The starting design, an antibody Fv, was modelled against the protein with UniProt accession O74797, possibly a single domain of it, and lay across several strands and their adjoining loops.

Target sequence: MGKFALNLNAELTGVKNLAPKDEESFYYAFKVQCSGCREIHDNAIEISRSETHSIPGSKGEANLIWTCKNCRKTCSFVIEGPFSPYNDSQETKKVLVLECRGCELVEFIPQGEWIANGAESNTLFDEIVLEDDWYDYDENASSEVSITNLEWSISKA

Starting design: VH: QLQLQESGPGLVKPSETLTLTCTVSGGSISSSSYYWVWIRQPPGKGLEWIGSIYYSGRTYYNPSLKSRVTVSVDTSKNQFSLKLNSVAATDTALYYCARHVGYQYTGESYFDYWGQGTLVTVSS VL: QSALTQPASVSGSPGQSITISCTGTSSDVGRYNYVSWYQQHPGKAPELMIYDVSDRPSGVSDRFSGSKSGNTASLTISGLQAEDEADYYCSSYAGRYTWVFGGGTKLTVL

Here is the predicted structure of the unmutated complex.
């Protein structure tokens, strides 16, 4: 059993409160490595706070139960809190914590839709895609906005 | 041997609700390893995934149909069902139920058992 | 409409090899290794031929093989036989427990 922190460092221009759209139902994608056989699974797993699954042989619940294709070891993943909105441009900040059993988190893949607000205007941007740098225009601030140089990292918490 | 069989009306009028039931025999619907699935095939066209249900009642839907679709499960009868509201001519199709081997529990993903399909025609 | 693009038809002679393509996007075929192929004879339900891109279920001939590159998956049938004449569908996981299918390819054996 181990806790992992997802960390973000990004350059925010003209926006604040970067977070997943509809956070409770958002699916976080991670590449994982089985602790039993050390195989890195070739598909990212998808974990959401909206998913609740019973842990086999336990009274506990997890957001995902996953079985390693190679060695059949059962893994469980629990998201321990909501994503913390990211605001500290160009600083590395912990944004999510997960408890993992049987597997280790190796890589985060920022798929899906993200949300942010104009830093001064509160203009809503709710269709943000972060698999590459993102650029847009804030009509209410009459200025360009961007989220660039994204660096995601995973550390033991 | 596991078998799936669709049942329901073959003809439904526009704007009405289509209800189909899939009966599972030769195995239990209450399994943590499987999802139970509705897929349709309009005449002369390809397959379209409609939705899936886990035996606990957790559902997943095709986004293009989500506003009109409800899938439900009755574990005591070993059955799962499809409701499709406000049907139109474009909902005319051969409707299949199927079993999906869930990638969450096996690390694999495919539809291994299919019903024979039931034709549903939407016509005045 | 179908989310995955397949050629409408392919043909080959007995003994030849043919390949059927299945093109998706970076959000399905290009993202996940959960591509499967189904054979459907007229009047019958689809039958699983290949799963997880290249794996064969027990009982499926080793003449059937699968592969993928980028956003395109491929089914290859070697040693083509008359019984291989059928419709072929690909399927891919599309994230968030959703699935997409191809529009189908009619294989004719001449």

Binder residues carry H: or L: for the heavy or light chain, and target residues have no prefix. Numbering is sequential along each chain. All structures were predicted, and every binding outcome was computed from them rather than measured.

The light chain hydrogen-bonded to E46 through L:Y32, L:Y93 and the backbone of L:R96, while L:N33 and L:Y34 met N43. Salt bridges joined L:R31 to E131, and L:D52 and L:D55 to K69. In the heavy chain, H:R58 and H:Y60 held E51, and CDR-H3 rested against L64, I65, T67 and K69.

Trial 1, H:Y105→W/L:D55→N/L:R96→S, was predicted to bind more weakly than the start. The bulkier tryptophan lost the tyrosine's packing against I65 and its backbone hydrogen bond to T67, and the neutral asparagine gave up the salt bridge to K69. L:S96 kept the arginine's contacts, making the other substitutions likelier causes, though none was isolated.

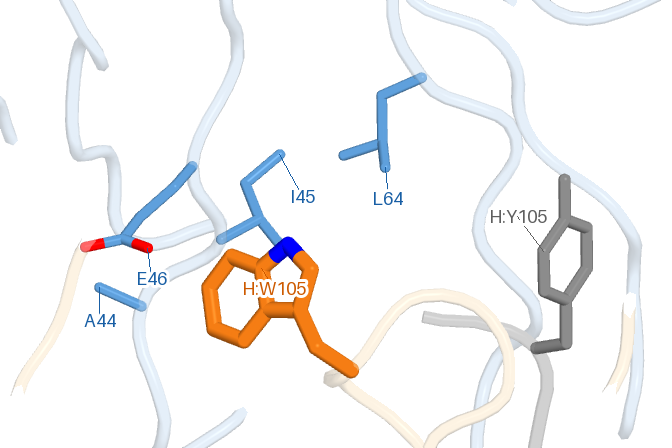
H:Y105→W near A44, I45, E46 and L64, with the old binder laid onto the new pose, the old side chain gray, the new one orange and target residues blue. Only one of the repeated predictions is pictured each time, with dashes for its possible hydrogen bonds; the text follows the consensus of the predictions, so the two can differ.

In trial 2, H:Y103→W/H:Y105→F/L:D55→N left predicted binding about level with the start. H:Y103 had only grazed E46 and W66, whereas the broader indole packed against W66. However, H:F105 merely brushed T67, and K69 lost its salt bridges to the light chain. Gains and losses may have cancelled, and the start was retained.

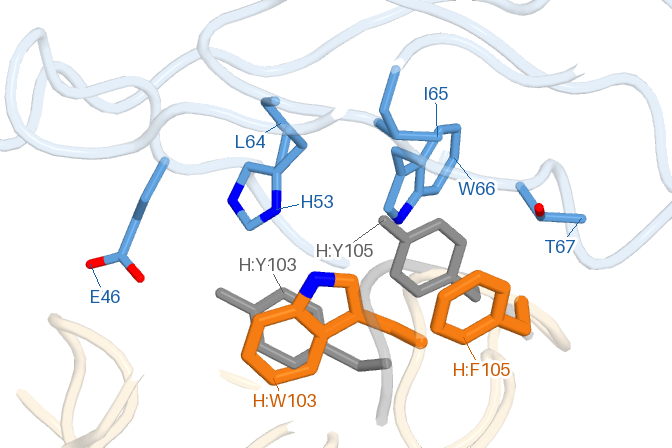
H:Y103→W and H:Y105→F with E46, H53 and L64 through T67.

Trial 3 introduced H:Y103→W/L:S27→K/L:D55→N and was predicted to bind far more tightly, becoming the best design so far. H:W103 lay against W66 and formed a backbone-to-backbone hydrogen bond with T67, although H:Y105 loosened its hold. Position L:27 in CDR-L1 had no lasting contact before or after. L:N55 again let go of K69, but here L:D52 kept its salt bridge. Since trial 2 shared H:W103 and L:N55, the gain apparently also depended on adding L:K27, keeping H:Y105, or both.

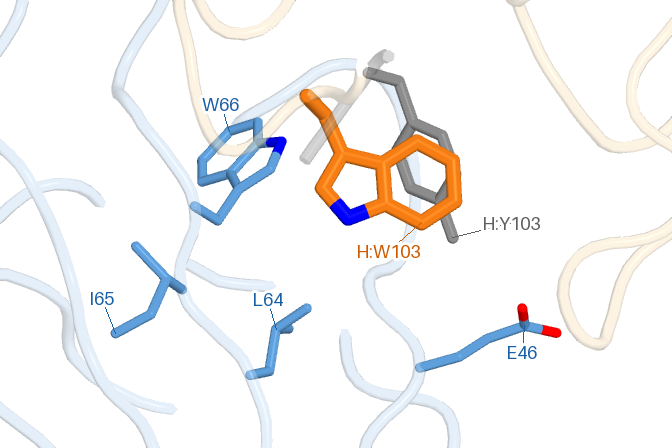
H:Y103→W beside E46, L64, I65 and W66.

With H:H100→Y/H:Y105→F/L:R56→K, trial 4 was predicted to bind about as tightly as trial 3 and was not carried forward. Neither H:100 nor L:56 engaged the target in either form. H:F105 gained a backbone hydrogen bond to R72, and H:W103 spread onto I45, E46 and L64, but backbone bonds from H:W103 and H:Q104 to T67 were lost. The loop seemed to exchange one fit for a comparable one.

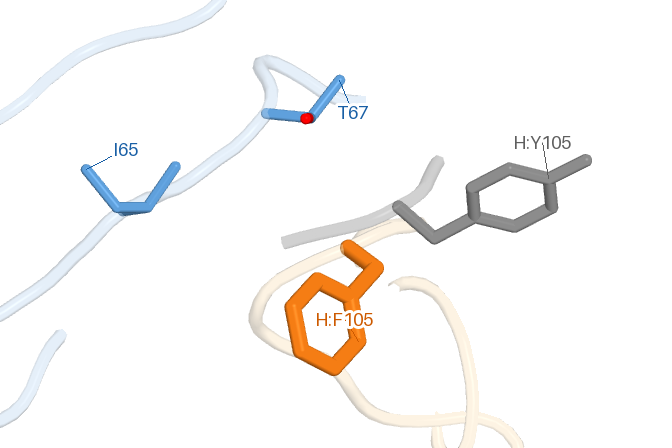
H:Y105→F beside I65 and T67.

Trial 5, H:Y55→S/H:W103→L/L:D52→F/L:Y93→K, was predicted to bind far more weakly than trial 3. It removed the indole on W66, the carboxylate paired with K69 and a tyrosine bonded to E46, along with a marginal contact between H:Y55 and S54. The binder could not be placed reliably, so its new contacts were unknown and no single substitution could be blamed.

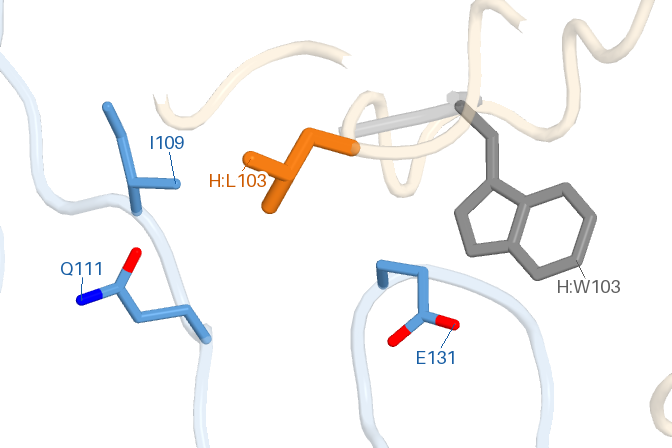
H:W103→L with I109, Q111 and E131, the old binder laid onto the new pose.

Trial 6 combined H:H100→Y/H:Y105→F/H:E108→D/L:S54→K/L:R56→K and was predicted to bind slightly more tightly than trial 3, which it replaced as the best design so far. It repeated trial 4, including the wider packing of H:W103, with two additions. Of these, L:K54 in CDR-L2 made no stable contact, while H:D108 formed a salt bridge with K69, which the glutamate had scarcely reached in trial 3. The shorter acid plausibly positioned its charge better, although it was not tested alone.

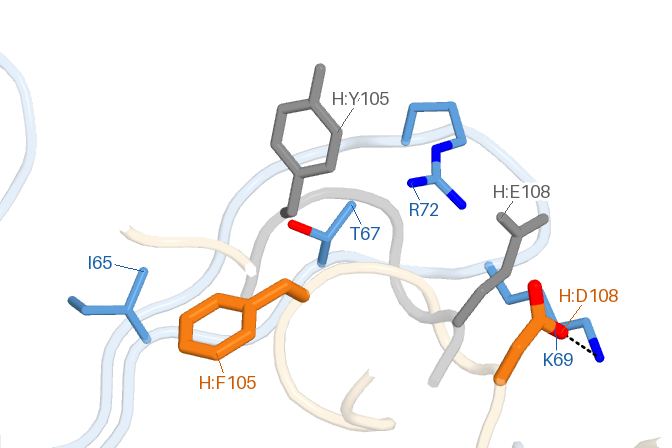
H:Y105→F and H:E108→D with I65, T67, K69 and R72.

For trial 7, H:T106→P/L:K54→S, the prediction was far weaker binding than trial 6. The backbone of H:T106 had hydrogen-bonded to R72. Proline leaned on W66 instead, and the salt bridge from H:D108 to K69 disappeared. Proline restricts backbone geometry and lacks an amide hydrogen, so it probably distorted CDR-H3. Position L:54 stayed out of steady contact.

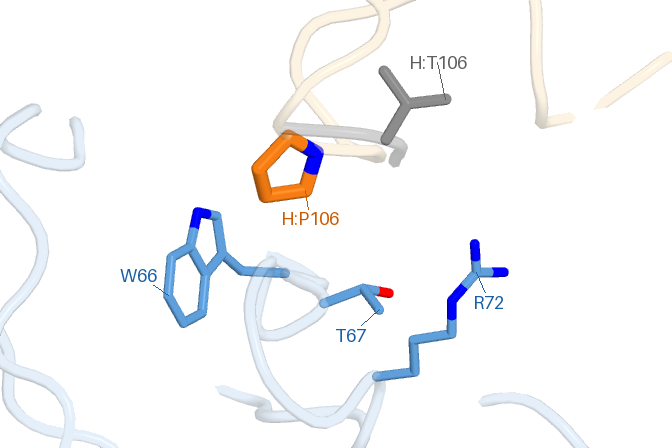
H:T106→P near W66, T67 and R72.

Trial 8 applied H:Y60→N/H:Q104→T/H:F105→W and was predicted to bind far more weakly than trial 6. H:Y60 in CDR-H2 had packed against and hydrogen-bonded to E51, while H:Q104 had touched L64 and paired its backbone with that of T67. Shorter replacements may have failed to reach, and tryptophan at H:105 had also accompanied the decline in trial 1. No dependable pose emerged to distinguish these explanations.

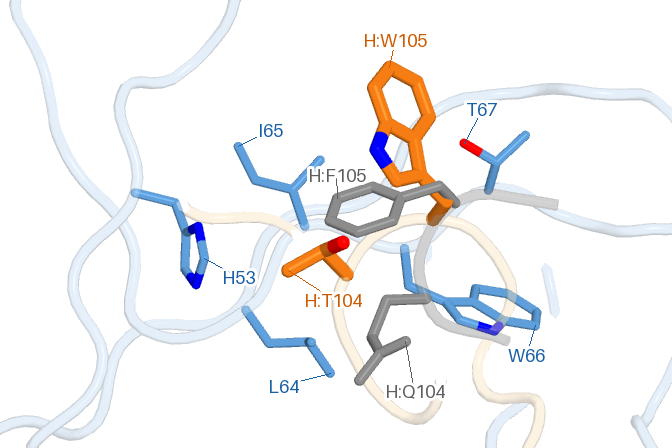
H:Q104→T and H:F105→W with H53 and L64 through T67.

The substitutions of trial 9, H:V101→Y/L:K54→S, weakened predicted binding relative to trial 6. Neither position held the target before or after, so the contacts did not explain the result. A large ring at H:101 may have been hard to accommodate within CDR-H3.

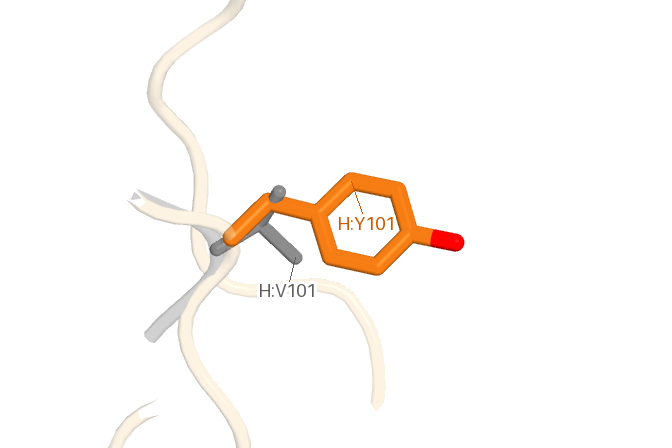
H:V101→Y, with no target residue close enough to draw.

Trial 10, H:V101→I/L:K54→S, made no appreciable difference to predicted binding, and trial 6 remained the best design so far. Again neither position engaged the target. Elsewhere, H:Q104 shifted from L64 to W66 and L:Y97 left E51. This design differed from trial 9 only at H:101, suggesting that a branched aliphatic side chain suited that site better than tyrosine. It also suggested that L:K54 was dispensable.

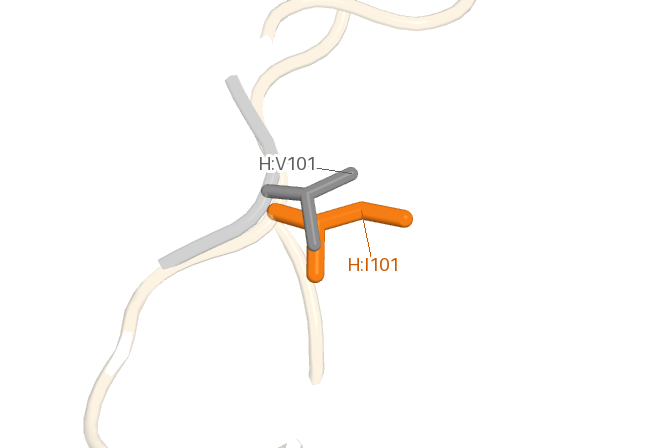
H:V101→I, with no target residue within drawing range.

Trial 11 carried H:Y54→W/L:K54→S/L:R96→K and was predicted to bind far more weakly than trial 6. H:Y54 in CDR-H2 had rested on the target's H53, a contact the tryptophan did not keep. H:W103 also withdrew from I45 and E46, though it regained its backbone bond to T67. L:K96 preserved the contacts with Y27 and E46, so the larger ring at H:54 was the likelier, but unproven, cause.

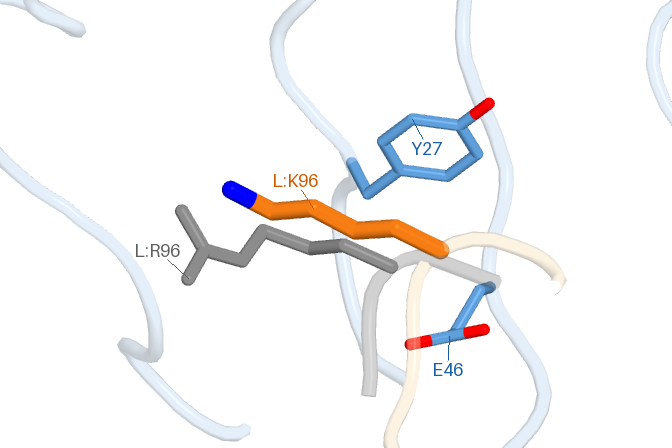
L:R96→K beside Y27 and E46.

In trial 12, H:V101→I/L:K54→S/L:A94→T/L:T98→N gave slightly tighter predicted binding than trial 6 and became the best design so far. None of these positions had a persistent contact before or after, and L:Y97 lost its packing against E51, leaving the gain unexplained by contacts. Comparison with trial 10 pointed to the CDR-L3 pair, L:T94 and L:N98, perhaps acting through loop shape.

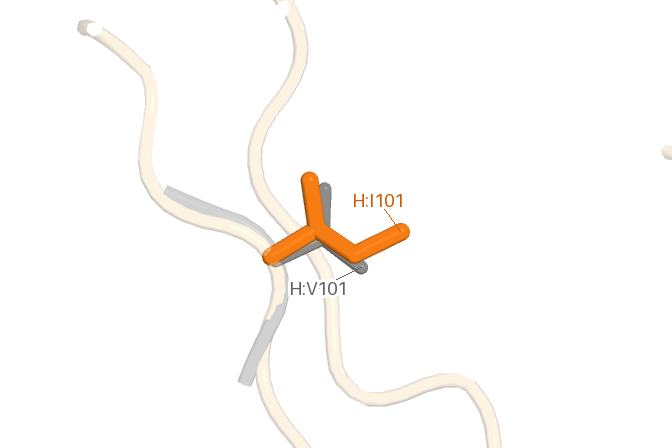
H:V101→I, with no target residue near enough to be shown.

Trial 13 made the single substitution L:Y34→Q, which was predicted to bind far more weakly than trial 12. The CDR-L1 tyrosine had packed against N43, whereas glutamine only skimmed it. The effects extended to the heavy chain, where H:W103 lost E46 and L64 and the backbone bond of H:F105 moved from R72 to T67. New contacts, including a hydrogen bond from L:N33 to D42, did not compensate. The rigid ring probably helped seat both chains in a way that a flexible amide could not.

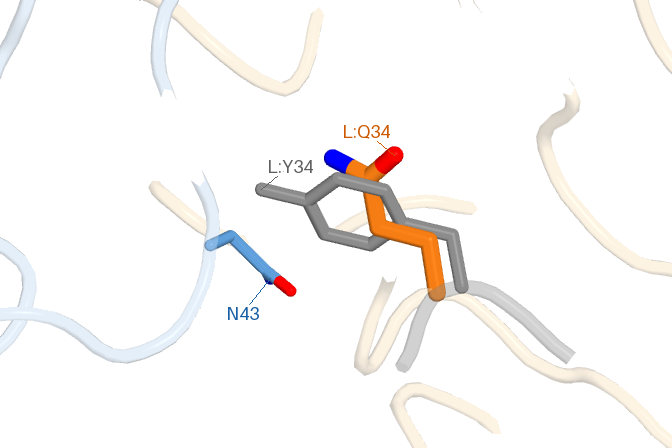
L:Y34→Q beside N43.

Trial 14, L:S54→T/L:T94→A, was predicted to bind much as trial 12 did and was not adopted. Neither site had a stable target contact in either form. Elsewhere, L:K27 gained a salt bridge to E131 and L:Y97 returned to E51, while H:R58 lost S50 and H:Q104 lost L64. Tolerance of alanine at L:94 hinted that L:N98 had mattered more to the small gain in trial 12.

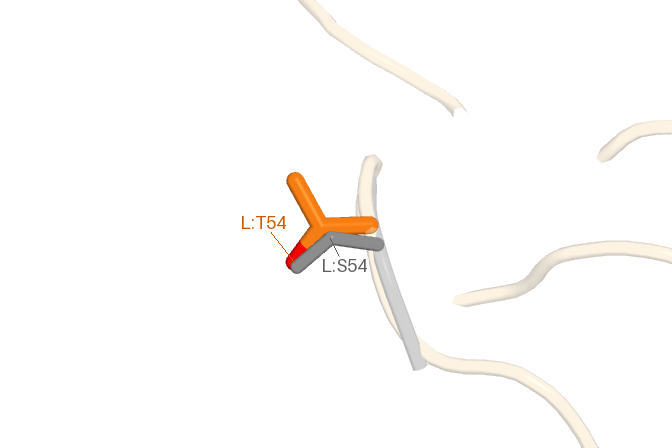
L:S54→T, with no target residue close enough to draw.

The best design overall came from trial 12 and was predicted to bind far more tightly than the start, with a confidently modelled interface. It carried H:H100→Y/H:V101→I/H:Y103→W/H:Y105→F/H:E108→D and L:S27→K/L:D55→N/L:R56→K/L:A94→T/L:T98→N.

Final design: VH: QLQLQESGPGLVKPSETLTLTCTVSGGSISSSSYYWVWIRQPPGKGLEWIGSIYYSGRTYYNPSLKSRVTVSVDTSKNQFSLKLNSVAATDTALYYCARYIGWQFTGDSYFDYWGQGTLVTVSS VL: QSALTQPASVSGSPGQSITISCTGTSKDVGRYNYVSWYQQHPGKAPELMIYDVSNKPSGVSDRFSGSKSGNTASLTISGLQAEDEADYYCSSYTGRYNWVFGGGTKLTVL

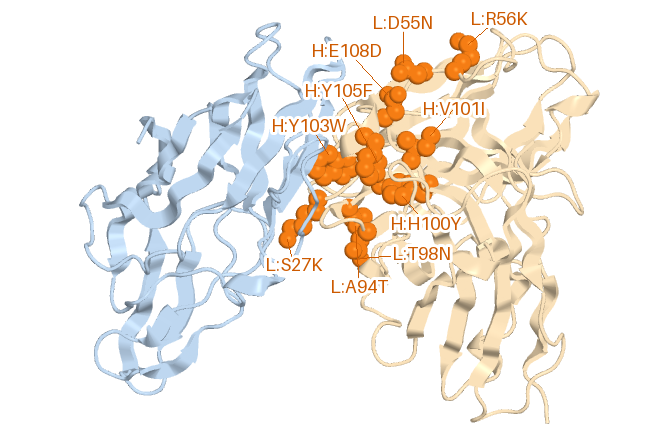
The final complex, with the target pale blue, the binder pale orange and side chains that differ from the start as orange spheres.

Against this target, the predictions favored a broad aromatic side chain at H:103, with tryptophan covering I45, E46, L64 and W66, in a loop whose backbone could bond to T67 through H:Q104 and to R72 through H:F105 and H:T106. They favored tyrosine at L:34 against N43, the only position tested by a lone substitution. The best models also kept hydrogen-bonding tyrosines at L:32 and L:93 for E46 and at H:60 for E51, with L:R96 and L:Y97 against Y27. Complementary charges completed the interface: aspartates at H:108 and L:52 for K69, and arginines at H:58 and L:31 for E51 and E131.

The predictions disfavored glutamine at L:34 and tyrosine at H:101. Less certainly, because these changes came in combinations, they also argued against proline at H:106, tryptophan at H:54 or H:105, and stripping away the side chains that held W66, E46, E51 and K69.